The target is mL67 (mhr1), a protein of the large mitochondrial ribosomal subunit in Schizosaccharomyces pombe. Its site combines a helical face of polar and hydrophobic side chains with neighbouring lysine-rich segments, and the binder is an antibody Fv.

Target sequence: MLEKNKYLYIFRHIQTNQVLLSQGNVLKKTALFQLPYPLQKPVAPNGMRPAKLRKDHWVPLLKVEFPNESMFQSVFMQLLNYRKYRSVQPLTSDLLKLPIPVRRRKIMRQEVPNTIADLADILNKEKFPENSVRLQLSDKSDSEYADWPPSVQIDSEEIKLSRGFREKTTVDEAR

Starting Fv: VH: QVQLVQSGSELKKPGASVKVSCKASGYTFRSYGMNWVRQAPGQGLEWMGWINTYSGDPTYAQGFTGRFVFSLDTSVSTAYLQISSLKAEDTAVYYCARGPYMSMFSYWGQGTLVTVSS VL: DIQLTQSPSFLSASVGDRVTITCRASQDIGSYLAWYQQKPGKAPKLLIEDASRLESGVPSRFSGSGSGTEFTLTISSLQPEDFATYYCQQDYDFPTFGGGTKVEIK

In silico complex, binder last:
């Protein structure tokens, strides 16, 4: 009997630094509905389809192994809610003064640290056993965006197998 | 043990409304999204959309963005499908289904037949 | 919308036969395809996820294969309880189902 998924995969865009959360090690097109622009809810009408998924533009940011599928699902749904909450907050006056392209780049540059902080906040509030949650990063210095609870064991090895969480074909770019 | 139990069959006239319930048990309700699937008599399966049970945010498939409303009562682990301004073509079995997100539906309700006739 | 075309729409087979059902996607969906079995008056039952991963409690005579745009469900030796309608479903984009394949006794 195959065990249900207990892994969270987080991807980063190579150019914009936007973030996508995934239940699988290969992105689905529906992950693109997580992006904050446009601000409308994801809907499958004729005019609101997600853009084409460019898999070569998304690289591993981090992977989390949870003790079981139920704990994974709880964290995943909460993390989606944090991202939704941020996407509907009023913009600050400092941001509103910026030209739209500059403003968007500033917001996007915060997605990596914000997502890591949100993940850690959720894990600090949960009552997971000590060392029961394994965190692996593509860049270990990114762990410095948050204070991690005792339940989290940060893997000493970075994610370096290719551009994805799986072995890739020979045409992938170096990270 | 995961169970999804739906409300009973409904017989309605055109123009009326109906609200189908789907009560979940055996798991953490807010950790898994709830999906709605329609099957007209003698027809295939049609995904209507899902609701994020943590945030309450619904997502509707094409063709279901008008008269169909998903909602929750998390205090009783129950999801609802409301159909307003019923039409004869709304006659179908309506299923709730749970997967980890909006797919891989390992658990289904028993179905609720809604019949719309004059 | 990603269209899924199942073939055949209908097939007649005997107990013990090897049955193959195909599902073609209108675009590349990777391995994001599931198979369901539905008997009359019952809810669908998930058989296969991610093109080839058997759901817990599903008999090993069921197998799935394929990637990209073409997928198959195979029943290696048809049993009396396998006469049903089978649906494929993609979840690369918002879910869509195939039109179904009814498997009846010959």
């Amino acid at each position: 009997m195959l065990e249900k998924n207990k892994y969270l995969y987080i991807f980063r865009h190579i150019q914009t630094n936007q973030v996508l959360l995934s239940q699988g090690n290969v992105l689905k097109k529906t992950a693109l509905f997580q992006l904050p622009y446009p601000l409308q809810k994801p809907v499958a009408p004729n005019g609101m389809r997600p853009a084409k998924l460019r898999k070569d533009h998304w690289v591993p940011l981090l992977k989390v192994e949870f003790p079981n599928e139920s704990m994974f699902q709880s964290v995943f749904m909460q993390l989606l809610n944090y991202r939704k909450y941020r996407s509907v907050q009023p913009l600050t006056s400092d941001l509103l003064k910026l030209p739209i392209p500059v403003r968007r780049r500033k917001i996007m540059r915060q997605e990596v640290p914000n997502t890591i902080a949100d993940l850690a906040d959720i894990l600090n509030k949960e009552k997971f056993p000590e060392n029961s949650v394994r965190l692996q990063l593509s860049d270990k210095s990114d762990s410095e965006y948050a204070d991690w609870p005792p339940s989290v064991q940060i893997d000493s090895e970075e994610i370096k197998l290719s551009r994805g969480f799986r072995e890739k074909t020979t045409v992938d770019e170096a990270r | 043990q995961v169970q999804l139990v739906q409300s009973g069959s409904e017989l309605k006239k055109p123009g009326a409304s109906v609200k189908v319930s789907c009560k979940a048990s055996g798991y953490t309700f807010r950790s898994y999204g709830m999906n709605w699937v329609r099957q007209a008599p003698g027809q295939g399966l049609e995904w209507m959309g899902w609701i994020n049970t943590y945030s309450g945010d619904p997502t509707y498939a094409q063709g279901f963005t008008g008269r169909f409303v998903f909602s929750l009562d998390t205090s009783v682990s129950t999801a609802y499908l409301q159909i307003s301004s019923l039409k004869a073509e709304d006659t179908a079995v309506y299923y709730c289904a749970r997967g980890p997100y909006m797919s891989m539906f390992s658990y289904w309700g028993q179905g609720t037949l809604v019949t719309v006739s004059s | 919308d990603i269209q899924l075309t199942q073939s055949p729409s209908f097939l007649s087979a005997s107990v013990g036969d090897r049955v193959t059902i195909t599902c073609r996607a209108s675009q590349d969906i990777g391995s994001y395809l599931a198979w369901y079995q539905q008997k009359p008056g019952k809810a669908p039952k998930l058989l296969i996820e991610d093109a080839s991963r058997l759901e817990s409690g599903v008999p090993s005579r069921f197998s799935g294969s394929g990637s990209g745009t073409e997928f198959t469900l195979t029943i290696s030796s048809l049993q009396p309880e396998d006469f049903a309608t089978y649906y494929c479903q993609q979840d690369y984009d918002f879910p869509t189902f195939g039109g179904g394949t009814k498997v009846e006794i010959k």

Every structure and every verdict on binding here comes from prediction, not measurement. Binder residues carry H: or L: for the heavy or light chain, target residues have no prefix, and numbering runs sequentially along each chain.

Step 1 substitutes Y to W at position H:54, in CDR-H2, and is predicted to be severely damaging. The tyrosine lies against M77, Q78 and N81 on the helical face, whereas the tryptophan variant cannot be placed reliably. The larger ring may fit poorly in this setting.

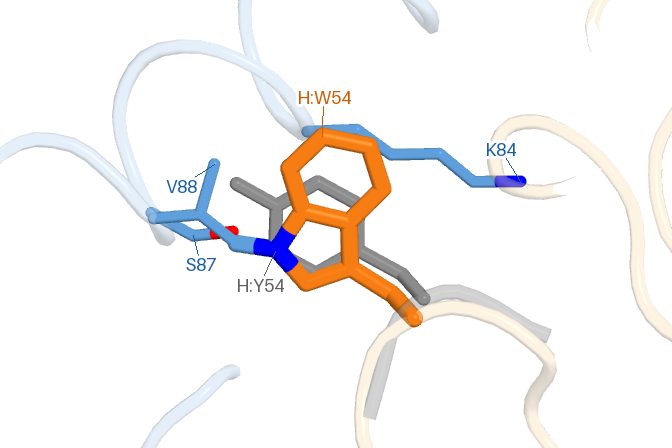
Y to W at position H:54, with the old binder overlaid on the new pose, the old side chain gray, the new one orange, and target K84, S87 and V88 blue. Throughout, dashed lines are the polar contacts of just the one model drawn; some don't hold up in repeat predictions, and the text doesn't count them.

Step 2 tries Y to M at position H:54, giving a far poorer predicted binder. Again no dependable pose emerges, which suggests that a flexible hydrophobic chain cannot replace the phenol ring against M77, Q78 and N81.

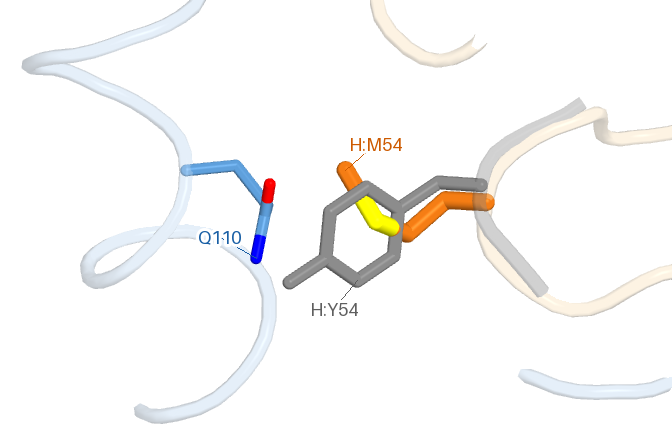
Y to M at position H:54, with the old binder overlaid on the new pose and target Q110 drawn.

In step 3, S to L at position H:103, in CDR-H3, is expected to hurt badly. The serine only grazes K28, yet leucine leaves the binding mode uncertain. There may be little room here, although that faint contact does not establish it.

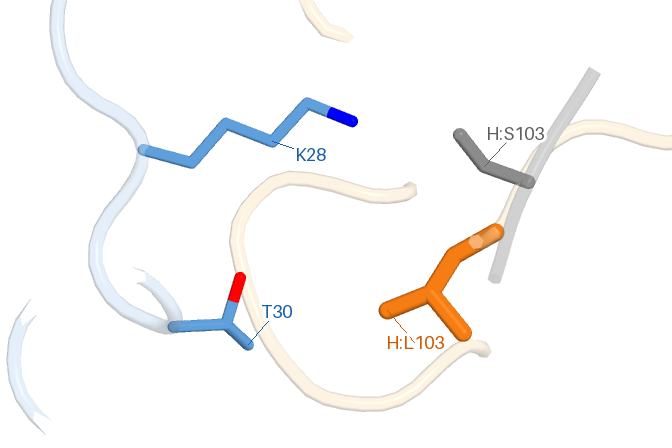
S to L at position H:103, with target K28 and T30.

Step 4, D to K at position L:91 in CDR-L3, is predicted to diminish binding sharply. The aspartate forms a salt bridge with K28, and the variant has no convincing pose. Reversing the charge probably turns that attraction into repulsion.

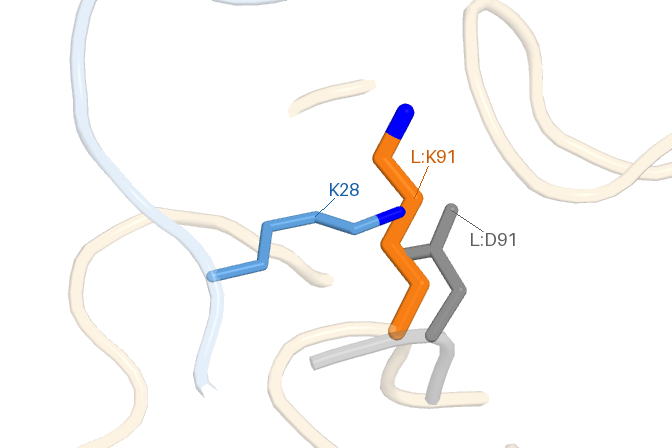
D to K at position L:91, with target K28.

Step 5 makes M to T at position H:104, in CDR-H3, and outperforms the starting design in silico. Neither residue keeps a consistent contact with the target, so the effect is presumably indirect, perhaps through loop shape. Nearby, H:Y101 trades its packing on Q23 for a backbone hydrogen bond and gains contact with L80, while H:M102 gains a backbone hydrogen bond to K28. Although H:S31 loses packing on S74 and H:N52 on M77, this becomes the current lead.

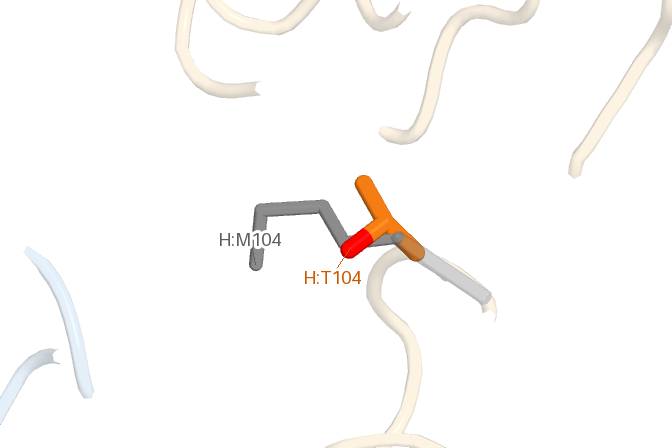
M to T at position H:104, with no target residue near enough to draw.

Step 6 pairs S to H at position H:31 with Y to R at position H:32, both in CDR-H1, and underperforms the current lead in silico. Histidine, like serine, only brushes the helix. Arginine hydrogen-bonds to Q73 but gives up the tyrosine's hydrogen bond and packing with E69, despite its complementary charge. The Fv shifts, bringing L:E49 near the like-charged E69 and taking H:Y101 off F76. Either substitution could be responsible.

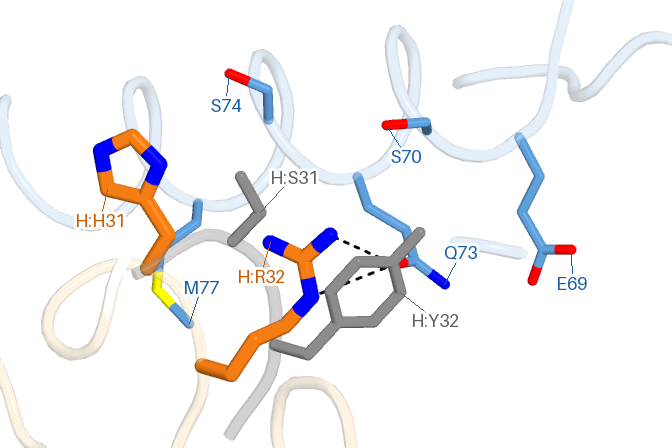
S to H at position H:31 and Y to R at position H:32, with target E69, S70, Q73, S74 and M77.

In step 7, G to T at position L:30 and E to W at position L:55 are together predicted to be highly damaging. The CDR-L1 glycine has no persistent contact, while the CDR-L2 glutamate forms a salt bridge with K4. Losing that pairing is a plausible cause, but with two changes and no trustworthy pose it remains a guess.

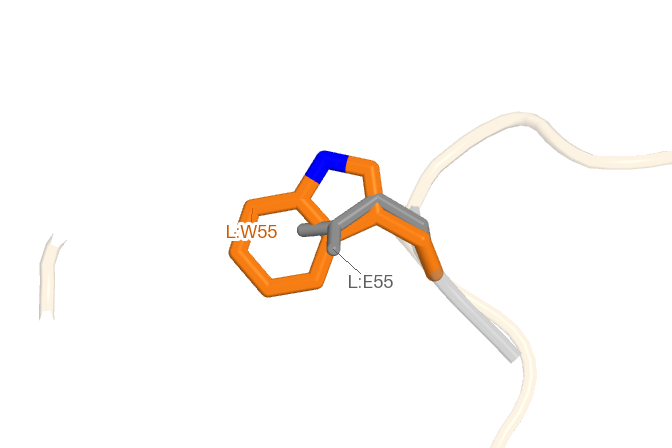
E to W at position L:55, with the old binder overlaid on the new pose and no target residue near enough to draw.

Step 8, D to E at position L:91, yields a poorer predicted binder. The salt bridge to K28 survives, but H:Y32 loses its hydrogen bond to E69, L:Y32 its packing on V26, and L:E55 its bridge to K4. New heavy-chain packing on S74 and M77 apparently does not compensate. Side-chain length seems to matter here as well as charge.

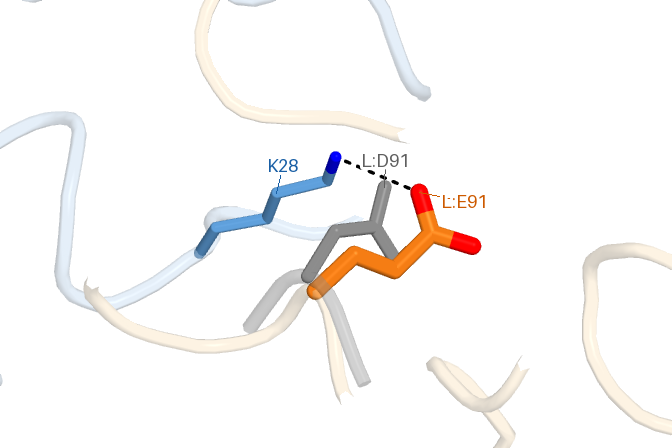
D to E at position L:91, with target K28.

Step 9 combines M to L at position H:102 with G to S at position L:30, and is predicted to boost binding. In CDR-H3, leucine preserves methionine's backbone hydrogen bond to K28 and packing on T30. The new serine skims V26, K55 and R166, and L:F94 loses contact with R49. These modest differences do not explain the gain, and both substitutions pass into the current lead.

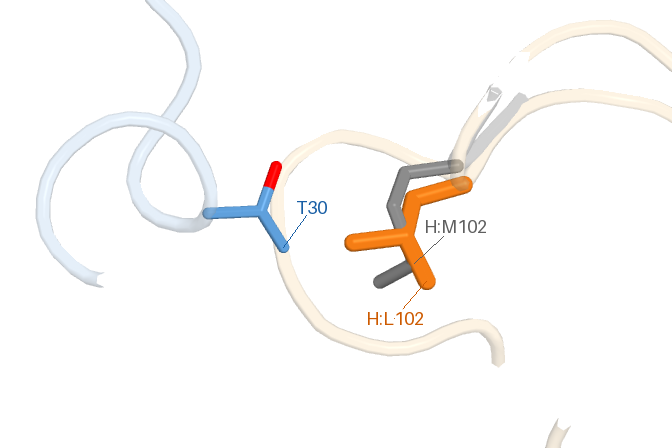
M to L at position H:102, with target T30.

Step 10 brings R to K at position L:53 and D to Y at position L:93, a pair expected to hurt greatly. In the current lead, the CDR-L2 arginine rests on target residue L2, and the CDR-L3 aspartate packs against K29 and forms a salt bridge with it. The variant cannot be positioned with confidence. Removing an acid from this basic patch may be costly, though its effect is not isolated.

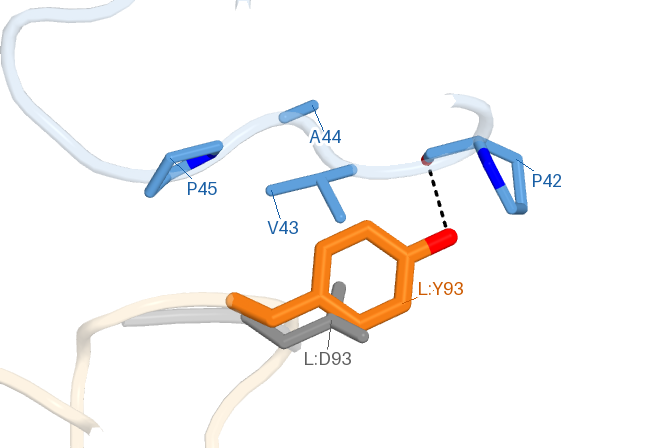
D to Y at position L:93, with the old binder overlaid on the new pose and target P42, V43, A44 and P45 drawn.

In step 11, S to W at position H:106 with Y to D at position L:92 is predicted to be advantageous. In CDR-H3, serine's hydrogen bond to K4 gives way to tryptophan packing across K4 and E69. In CDR-L3, aspartate loses tyrosine's packing on K28 but keeps the backbone hydrogen bonds with K29 and T30, adding a salt bridge to K29 and a hydrogen bond to its backbone. Elsewhere, L:D28 gains a backbone hydrogen bond to K29, L:S30 hydrogen-bonds to K55, and H:Y101 again rests on Q23. Broader packing and better charge matching could each contribute, and the pair joins the current lead.

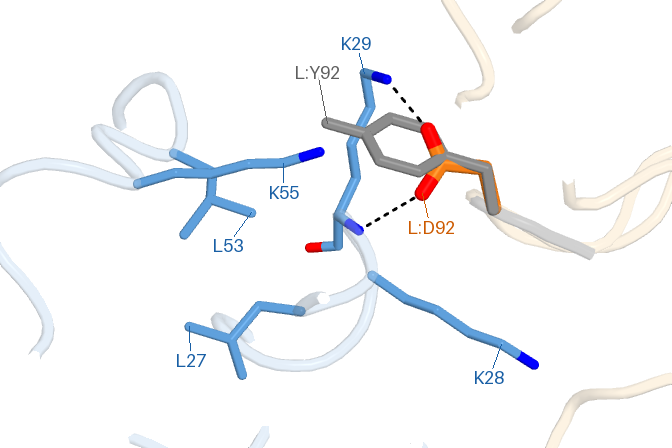
Y to D at position L:92, with target L27, K28, K29, L53 and K55.

Step 12, D to W at position L:92 and D to I at position L:93, underperforms by a wide margin in silico. In the current lead these aspartates pair with K29 and R49, respectively. Hydrophobic replacements can make neither salt bridge, which may be why no reliable pose remains.

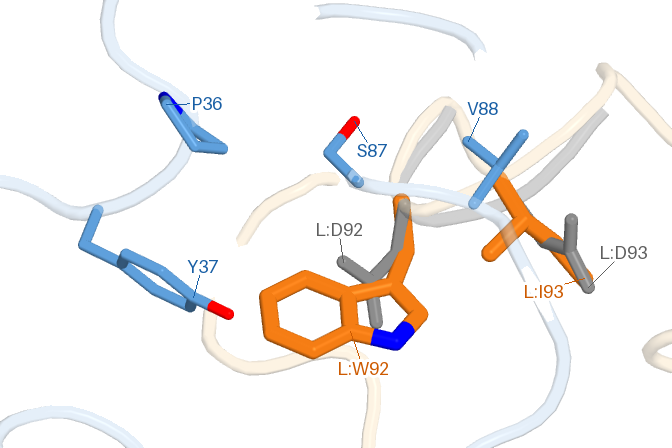
D to W at position L:92 and D to I at position L:93, with the old binder overlaid on the new pose and target P36, Y37, S87 and V88 drawn.

Step 13 introduces P to T at position H:100 and L to S at position H:102, and is predicted to diminish binding. Threonine packs against Q73, which proline only grazes, but serine forfeits leucine's packing on T30 and backbone hydrogen bond to K28. The Fv moves, with H:S31 leaving Q73 and S74 for K84 and H:Y32 losing its hydrogen bond to E69. Proline's rigidity, leucine's bulk or both may hold CDR-H3 in register.

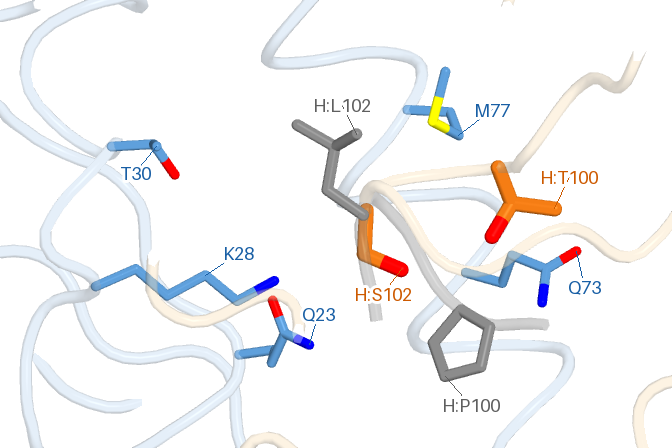
P to T at position H:100 and L to S at position H:102, with target Q23, K28, T30, Q73 and M77.

Step 14 couples S to L at position H:31 with Y to W at position H:54, and is predicted to be tolerated, with essentially no change, so the current lead stands. Leucine keeps contact with S74 and swaps packing on Q73 for a backbone hydrogen bond. Tryptophan retains Q78 but loses M77 and N81, while H:Y101 picks up M77. Given step 1, the cost of this tryptophan appears to depend on context, whether H:L31 or the substitutions already adopted.

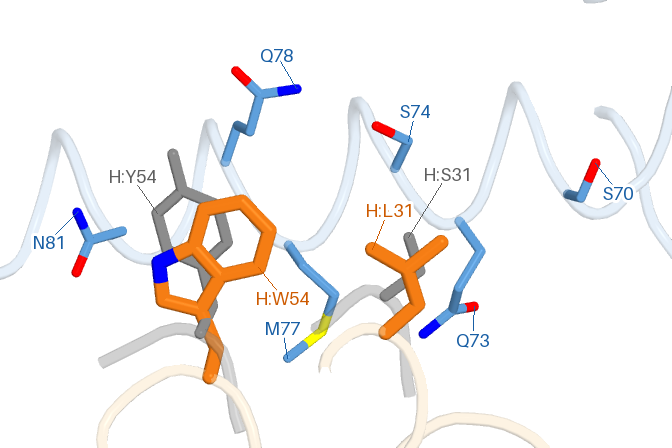
S to L at position H:31 and Y to W at position H:54, with target S70, Q73, S74, M77, Q78 and N81.

The best design is that of step 11, a far better predicted binder than the start, with a confidently modelled interface. It carries H:L102, H:T104, H:W106, L:S30 and L:D92.

Final Fv: VH: QVQLVQSGSELKKPGASVKVSCKASGYTFRSYGMNWVRQAPGQGLEWMGWINTYSGDPTYAQGFTGRFVFSLDTSVSTAYLQISSLKAEDTAVYYCARGPYLSTFWYWGQGTLVTVSS VL: DIQLTQSPSFLSASVGDRVTITCRASQDISSYLAWYQQKPGKAPKLLIEDASRLESGVPSRFSGSGSGTEFTLTISSLQPEDFATYYCQQDDDFPTFGGGTKVEIK

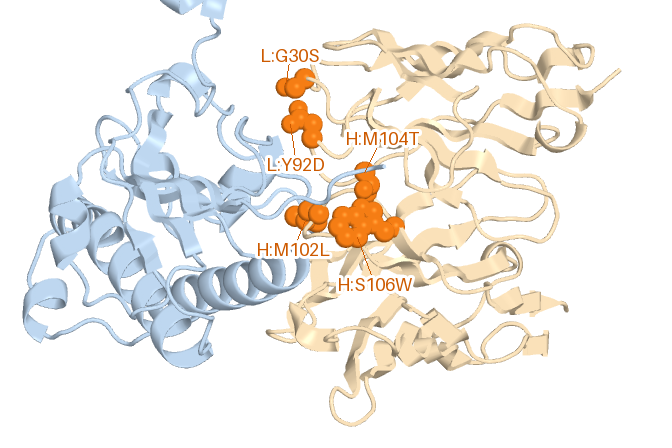
The whole final complex, with the target pale blue, the binder pale orange and side chains that differ from the start as orange spheres.

For this target, the predictions favor an acidic CDR-L3, with L:D91, L:D92 and L:D93 facing K28, K29 and R49, and a further salt bridge from H:D57 to K84. They favor aromatics along the helix: H:Y32 at E69 and Q73, H:Y54 at M77, Q78 and N81, H:Y101 at F76 and L80, and H:W106 at E69 and nearby K4. CDR-H3 fares best with a hydrophobic H:102 against T30, a small H:103 and threonine at H:104. The predictions argue against reversing the charge or lengthening the side chain at L:91, replacing the light chain's interface acids with bulky hydrophobic residues, or exchanging the tyrosine at H:54, where tryptophan is at best tolerated.